# Residue replacements in a minibinder directed at a DUF4440 protein

The target was a DUF4440 domain-containing protein from Sphingomonadales, possibly represented by just one of its domains.

Target sequence: MDQFIARIETLEHQLMRAWMVRDRKAMRGLLSRDFIFHLAGGKGAILDRPSWLDAASGRFKLEAYRFGDVYARQLGRTAVFVAPIALEMKMGPLEWTGEFRLTDVWQKGRVRRSWNLVERVLARPESDEDMPAAIRDLQLWR

Starting minibinder sequence: MELSKIEQIAKEKRERFLERWGLSDDDIASVKVEVDDDGNVFVDIKAKGSTAVYNLTADEAAEVIAERRASRR

Structure prediction before any mutation:
């Protein structure tokens, strides 16, 4: 279990660092051909692989990121990674900082044994007052 | 005491990190300056189970690389 978590966390950092330096080839190598990016909440957004790569290697310059506490699990050839994440970005002269909950789904190839990212969901955390807060209060271990 | 350029950069990113997240020096487990094979330079800060990574400006990166080459002599 610890070796699995370390392996996925390494891949996560590889992808984020490739974004920081706008290395399109490195990012493409980590993404599956059918990769989909979701920005959840509000109006949302869905980007396919070429649209994400264009944005990440162009307009959206990642200056810093921070992962919080990591949860990861493996389901056969599928891996799920969940963490809070903070992003510091520049878009031209505009500086922007946002906090999200990241969910990533990786899949290991059957022929090549490399992991590729199939889905990424960035969701804004709820501050509150809604059903999601009530669900957190129902945790079984207190 | 004189700080090397690498130490100055690490201190600056550490201070930015602490201010941004409202943390204290006691919360930091490590600060590392890493250079990859392509010459990209990152500052990795670990604190309370979290990891933050900062990219350097081109000028800062060039100074880190130059200092590391000099120290390898």
């Amino acid at each position: 279990m610890d070796q699995f978590i370390a392996r996925i966390e390494t891949l996560e950092h590889q992808l984020m660092r490739a974004w920081m330096v706008r290395d399109r080839k490195a990012m493409r190598g980590l993404l599956s051909r059918d990769f989909i990016f979701h920005l959840a909440g509000g109006k949302g957004a869905i980007l396919d692989r070429p649209s994400w790569l264009d944005a990440a290697s162009g307009r959206f310059k990642l200056e810093a990121y921070r992962f919080g506490d990591v949860y990861a699990r493996q389901l056969g050839r599928t891996a799920v990674f969940v963490a809070p994440i903070a992003l510091e970005m520049k878009m031209g002269p505009l500086e922007w900082t946002g906090e999200f909950r990241l969910t990533d789904v990786w899949q290991k190839g059957r022929v090549r044994r490399s992991w590729n990212l199939v889905e990424r969901v960035l969701a804004r955390p709820e501050s509150d007052e809604d059903m999601p807060a009530a669900i957190r209060d129902l945790q079984l271990w207190r | 005491m004189e700080l090397s350029k690498i130490e100055q950069i690490a201190k600056e990113k550490r201070e930015r990190f602490l201010e941004r997240w409202g943390l204290s020096d006691d919360d930091i487990a490590s600060v590392k300056v890493e250079v990859d094979d392509d010459g990209n330079v990152f500052v990795d800060i670990k604190a309370k189970g979290s990891t933050a990574v900062y990219n350097l400006t081109a000028d800062e990166a060039a100074e880190v690389i130059a200092e590391r080459r000099a120290s390898r002599r």

All structures and effects on binding reported here came from computation rather than experiment.

1. Taken together, the binder replacements Arg16Ser, Phe17Leu and Asn40Asp were predicted to disfavor binding relative to the parent, meaning the best design so far. In the parent's first helix, Arg16 grazed target Glu88 and Phe17 rested against target Arg66, while Asn40 on the second strand touched target Val21. The candidate could not be placed reliably on the target. Shorter helix side chains and a new charge beside a valine were both plausible liabilities, and the starting design was retained.

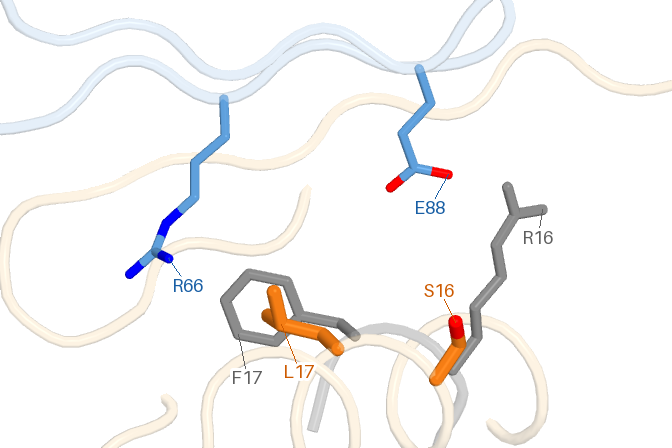
Phe17Leu and Arg16Ser, laid onto the parent's pose near target Arg66 and Glu88, with old side chains gray, new ones orange and target residues blue. Only one of the repeated predictions is pictured each time, with dashes for its possible hydrogen bonds; the description keeps to bonds found in a majority of the models.

2. With Arg20Thr, Thr51Phe and Ala52Glu in place, the binder was predicted to underperform the parent. Arg20, in the first helix, had formed a salt bridge with target Glu88. On the third strand, Thr51 had touched target His13 and hydrogen-bonded backbone to backbone with target Phe67, and Ala52 had lain against target Arg66. No dependable binding mode emerged, perhaps because larger side chains crowded this strand pairing. The candidate was discarded.

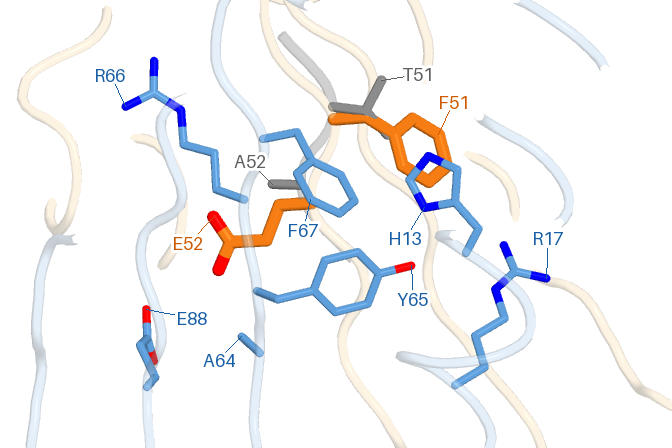
Thr51Phe and Ala52Glu, with target residues including His13, Arg66 and Phe67.

3. Binding to the target under Leu23Phe and Asp38Lys was predicted to improve. Binder loop residue Asp38 had sat close to the like charge of target Asp23, whereas Lys38 formed a salt bridge with it. Binder position 23, also in a loop, only brushed target Arg66 with either side chain, and binder Ser50 gained a hydrogen bond to the backbone of target Phe67. Turning repulsion into attraction was the likeliest explanation, although Asp38Lys was not tested alone. This candidate became the parent.

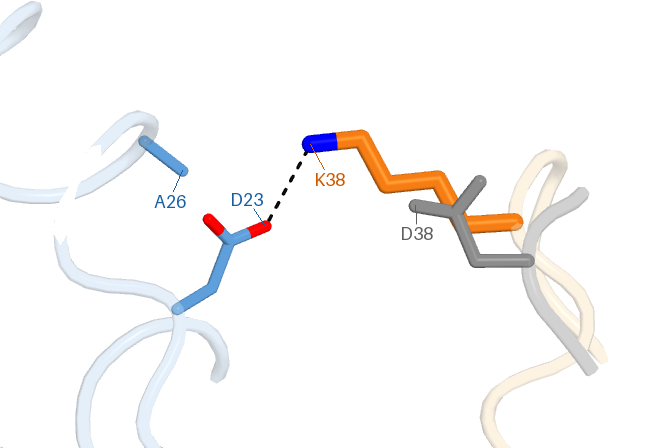
Asp38Lys, with target Asp23 and Ala26.

4. The predicted affinity conferred by Glu34Tyr, Phe42Tyr and Tyr54His trailed that of the parent by a wide margin. Glu34, on the binder's first strand, had formed a salt bridge with target Arg17. Phe42, on the second, had covered target Arg17, Met20 and Val21, and Tyr54, on the third, had touched target Ala64. The candidate's placement was uncertain, and it was dropped. Removing a countercharge and bringing a hydroxyl to a largely nonpolar patch may both have contributed.

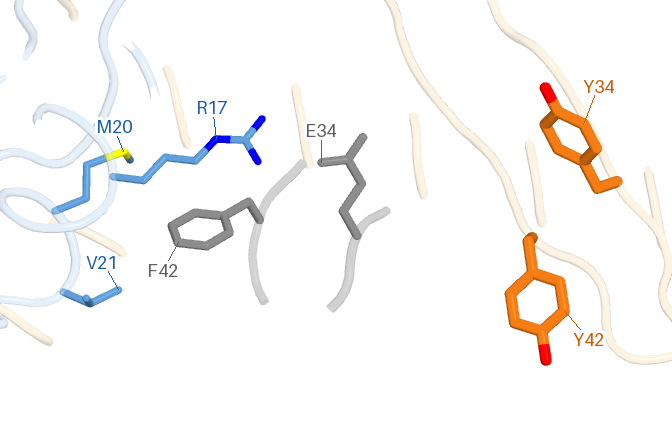
Phe42Tyr and Glu34Tyr, laid onto the parent's pose beside target Arg17, Met20 and Val21.

5. Carrying Arg20Lys, the binder was expected to bind about as well as the parent. Lysine gave up the arginine's salt bridge with target Glu88, but still lay against that residue, kept a hydrogen bond to target Thr97 and settled against the threonine as well. The salt bridge from this position therefore seemed dispensable when another long, basic side chain filled the space. The parent was unchanged.

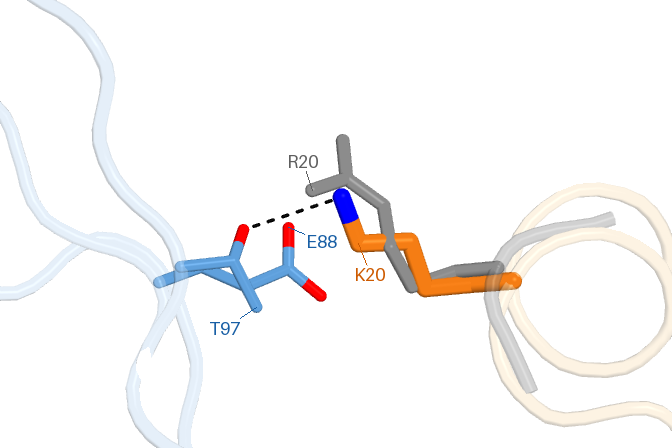
Arg20Lys, with target Glu88 and Thr97.

6. Introducing Phe17Tyr, Arg20Lys and Asp44Arg was predicted to raise binding to the target. Tyr17, like the phenylalanine in the parent, made only glancing contact with target Arg66, and Lys20 behaved as in candidate 5. On the second strand, Arg44 exchanged a salt bridge with target Arg17 for an apposition of like charges, and the hydrogen bond from binder Ser50 to target Phe67 disappeared. These contacts did not explain the gain. Since Arg20Lys alone had been about neutral, the other replacements or the combination were presumably responsible. All three were carried forward.

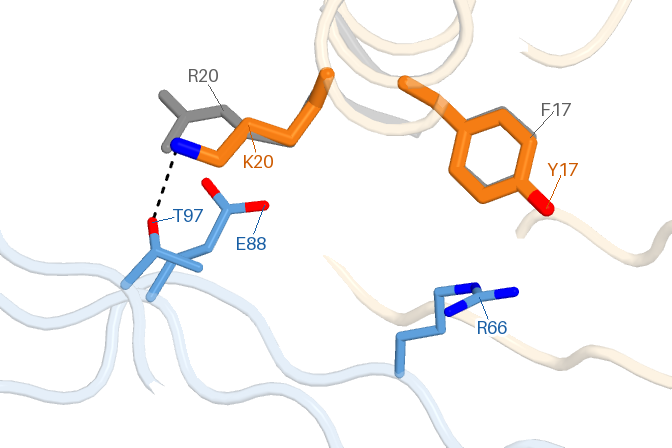
Arg20Lys and Phe17Tyr, with target Arg66, Glu88 and Thr97.

7. Taken as a set, Arg16Gly, Glu34Met and Arg44Tyr appeared in the prediction to disfavor binding. The parent's salt bridges from Arg16 to target Glu88 and from Glu34 to target Arg17 were lost, and binder Asn55 no longer lay against target Glu63. In return, Tyr44 hydrogen-bonded to target Arg17, and binder Tyr17 and Ser50 closed against target Arg66. The lost charge pairs probably outweighed these gains, and glycine may also have loosened the helix. The parent was kept.

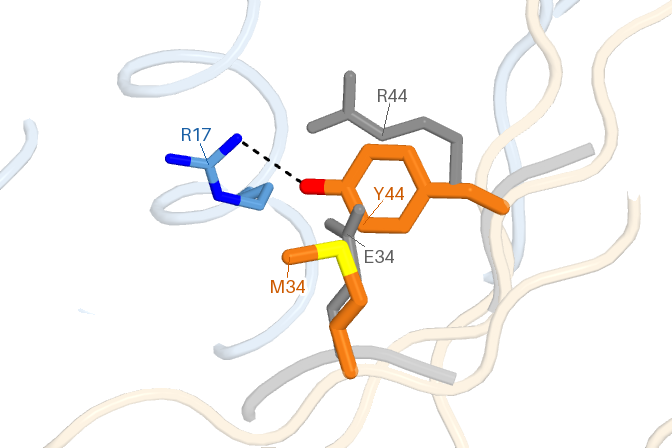
Arg44Tyr and Glu34Met, with target Arg17.

8. With Glu34Asp in place, the modelled binder underperformed the parent. The salt bridge with target Arg17 vanished, and Asp34 found no lasting contact. Because aspartate keeps the charge but is one methylene shorter, this single replacement suggested that the position needed reach as well as acidity. Glu34 was retained.

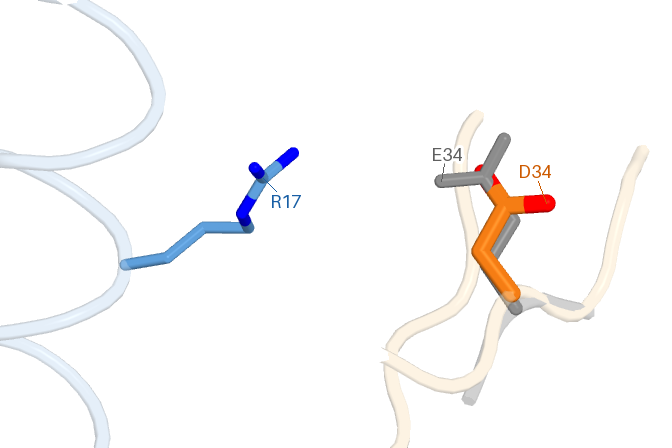
Glu34Asp, with target Arg17.

9. Binding to the target under Phe42Gln was predicted to be impaired. The phenyl ring had sat snugly against Arg17, Met20 and Val21 of the target's helix, whereas glutamine only skimmed them. A flexible polar amide was probably a poor substitute for a broad nonpolar face over methionine, valine and the aliphatic stem of an arginine. Phe42 was retained.

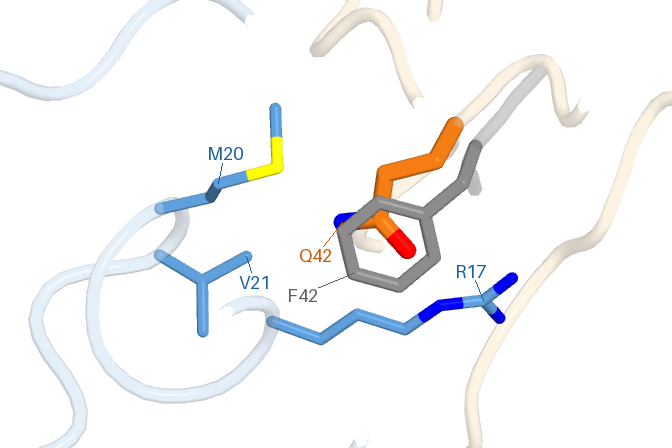
Phe42Gln, with target Arg17, Met20 and Val21.

10. The computed affinity conferred by Leu56Val exceeded that of the parent. Neither side chain at this loop position made sustained contact with the target, so the contacts offered no explanation. The smaller, β-branched valine may have influenced neighboring Asn55, which bonded to the target's backbone, but this remained conjecture. The candidate became the parent.

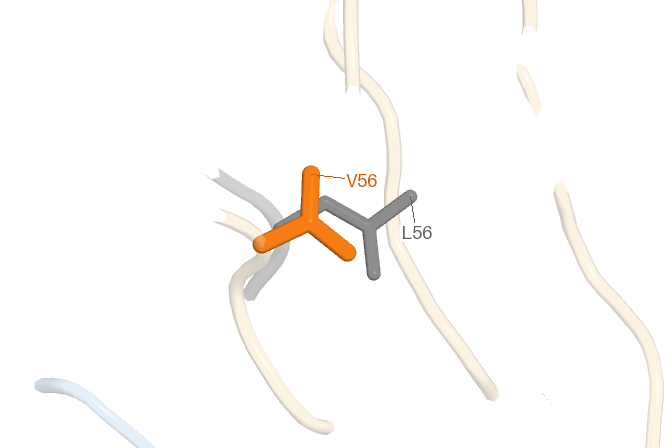
Leu56Val, with no target residue near enough to be drawn.

11. Carrying Glu63Asp, the binder was predicted to bind much more weakly than the parent. The position lay in the binder's second helix and had no persistent target contact before or after. The only difference at the interface, a new contact between binder Trp21 and target Gly98, did not account for so large a loss. Aspartate suits helices less well than glutamate, so an effect through the binder's fold was conceivable. The candidate was discarded.

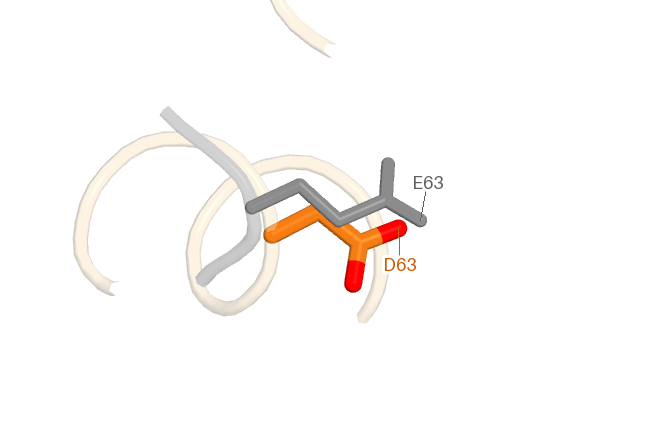
Glu63Asp in the binder, with no target residue near enough to be drawn.

12. Introducing Ile28Val, Asp37Ala and Glu63Asp was predicted to lower binding sharply. Neither the two loop positions nor the helix position engaged the target steadily in either design. Binder Trp21 again reached target Gly98 but now left target Arg66, and binder Lys20 lost its hydrogen bond to target Thr97, suggesting a shift of the first helix. Glu63Asp could have sufficed for the loss, given candidate 11. The parent was kept.

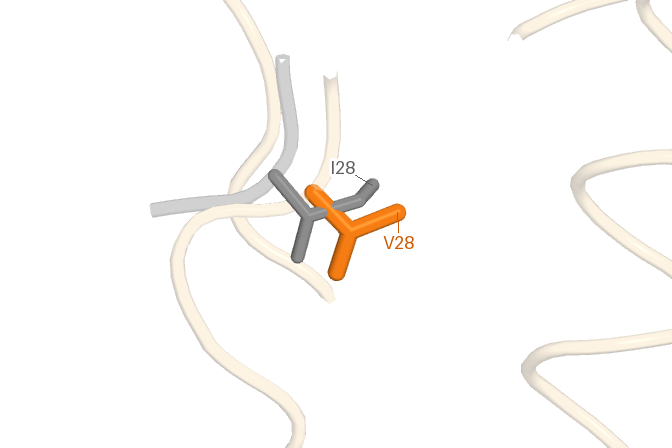
Ile28Val, with no target residue near enough to be drawn.

13. Taken together, Trp21Asp, Val53Asp and Tyr54Trp were predicted to disfavor binding strongly. Trp21, in the first helix, had spanned target Arg66, Ala86, Thr97 and Glu99. Val53 had nestled against target Met20 and Tyr65 while pairing with the backbone of the latter, and Tyr54 had touched target Ala64. No credible complex was obtained, and the candidate was dropped. Putting carboxylates in place of two well-packed nonpolar side chains was the probable cause, though the bulkier Trp54 could not be excluded.

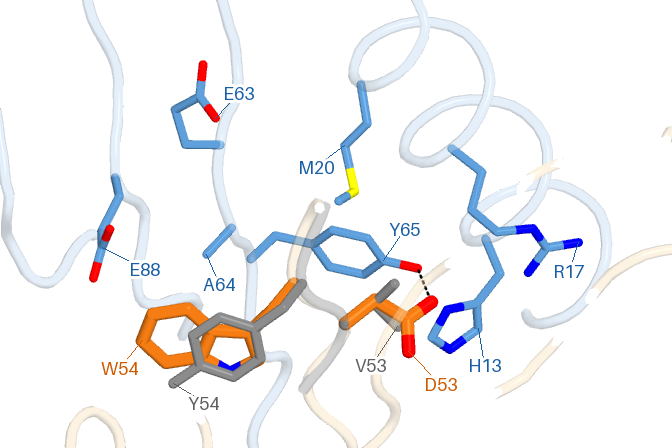
Val53Asp and Tyr54Trp, with target residues including Met20, Ala64 and Tyr65.

14. With Lys20Ser, Phe42Arg and Val53Phe in place, the binder was predicted to fall far short of the parent. Its position on the target was unresolved, so only the parent's contacts could be interpreted. Serine was probably too short to reach target Glu88 and Thr97, Arg42 would have brought positive charge to the patch around target Arg17, and Phe53 may have overfilled the space by target Met20 and Tyr65. None was carried forward.

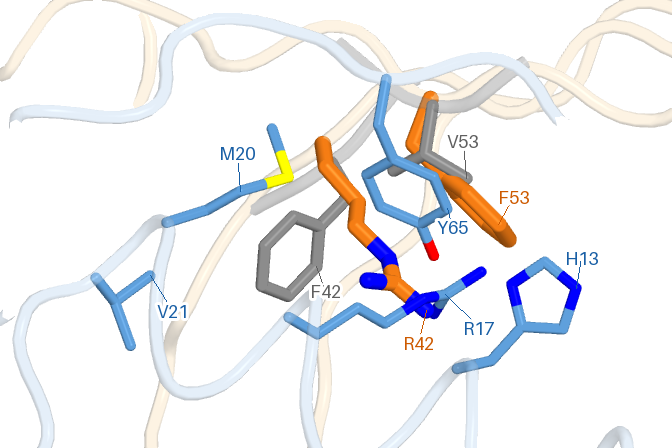
Val53Phe and Phe42Arg, laid onto the parent's pose near target Arg17, Met20, Val21 and Tyr65.

15. Binding to the target under Glu34Lys, Phe42Ile and Ala52Ser was predicted to be severely impaired, and no trustworthy pose was found. Lys34 reversed the charge that had paired with target Arg17, Ile42 removed the ring from the adjoining patch, and Ser52 added a hydroxyl where alanine had met target Arg66. The result agreed with the single replacements at positions 34 and 42, without apportioning the loss. The parent was kept.

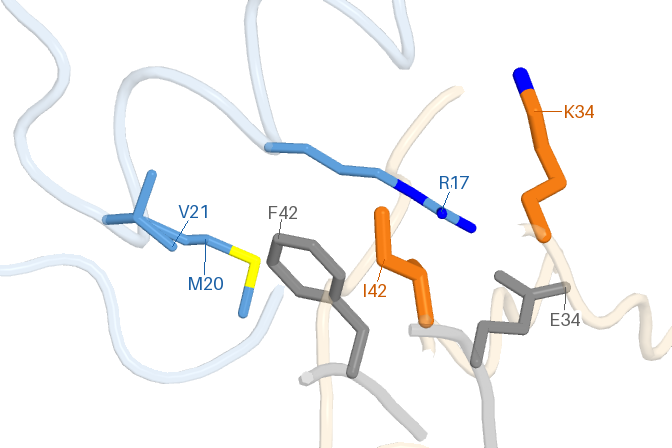
Phe42Ile and Glu34Lys, laid onto the parent's pose beside target Arg17, Met20 and Val21.

16. The predicted affinity conferred by Phe23Pro, Ile28Val and Glu63Asp exceeded that of the parent. None of these positions held a steady target contact before or after, yet target Arg66 gained a hydrogen bond from binder Tyr17 and a salt bridge with binder Asp25. Glu63Asp had fared badly both alone and in candidate 12, which also contained Ile28Val. This pointed to proline reshaping the loop after the first helix, although Phe23Pro was never tested alone. All three replacements were kept.

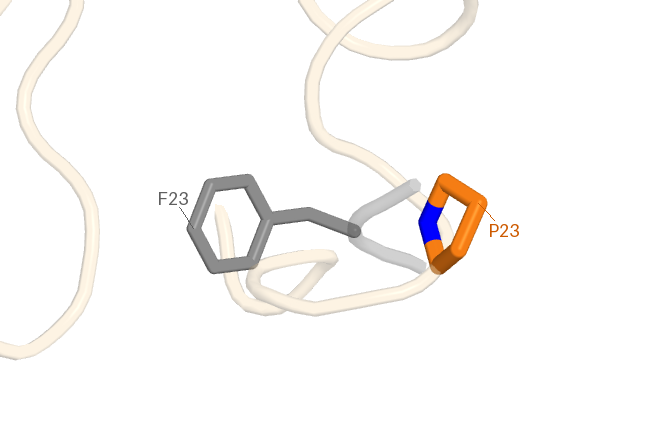
Phe23Pro, with the parent laid onto the new pose and no target residue near enough to be drawn.

Candidate 16 was the best design overall, with a confidently modelled interface and far better predicted binding than the start. Relative to that start, it carried Phe17Tyr, Arg20Lys, Leu23Pro, Ile28Val, Asp38Lys, Asp44Arg, Leu56Val and Glu63Asp.

Final minibinder sequence: MELSKIEQIAKEKRERYLEKWGPSDDDVASVKVEVDDKGNVFVRIKAKGSTAVYNVTADEAADVIAERRASRR

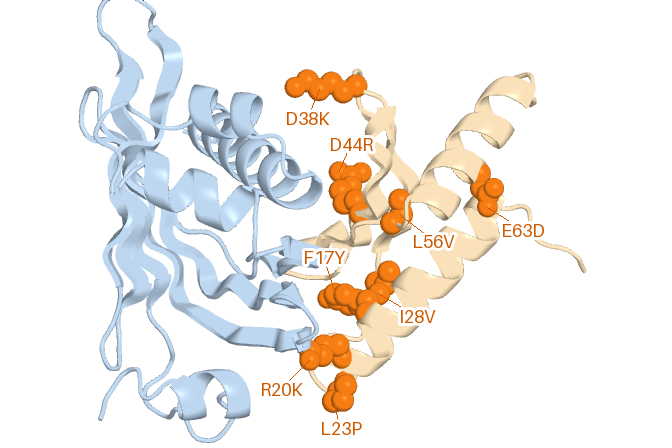
The final complex, with the target pale blue, the binder pale orange and side chains differing from the start as orange spheres.

The predictions favored a binder that paired its backbone with the target's exposed strand, with binder Gly49, Thr51, Val53 and Asn55 bonding to target Asp69, Phe67, Tyr65 and Glu63, respectively. Compact side chains at binder positions 51 to 53 accompanied this pairing in every improved design. Beside it, they favored the nonpolar ring of Phe42 over target Arg17, Met20 and Val21, and retained Trp21 against target Arg66, Ala86 and Glu99.

Around this core, the models favored a long acidic side chain at binder position 34 for target Arg17, a basic one at 38 for target Asp23, and long basic residues at 16 and 20 for target Glu88 and Thr97. In the best design, binder Tyr17 and Asp25 gave target Arg66 polar partners. Shortening or neutralizing Glu34 and replacing Phe42 were the clearest changes to avoid. Charge at binder positions 21 and 53 and bulk at 51 to 53 also looked unfavorable, though only combined replacements supported this. Charge matching was an imperfect guide, since binder Arg44 was tolerated near target Arg17, and binder positions away from the interface, notably 56 and 63, also moved predicted binding, at 63 in a way that seemed to depend on the accompanying replacements.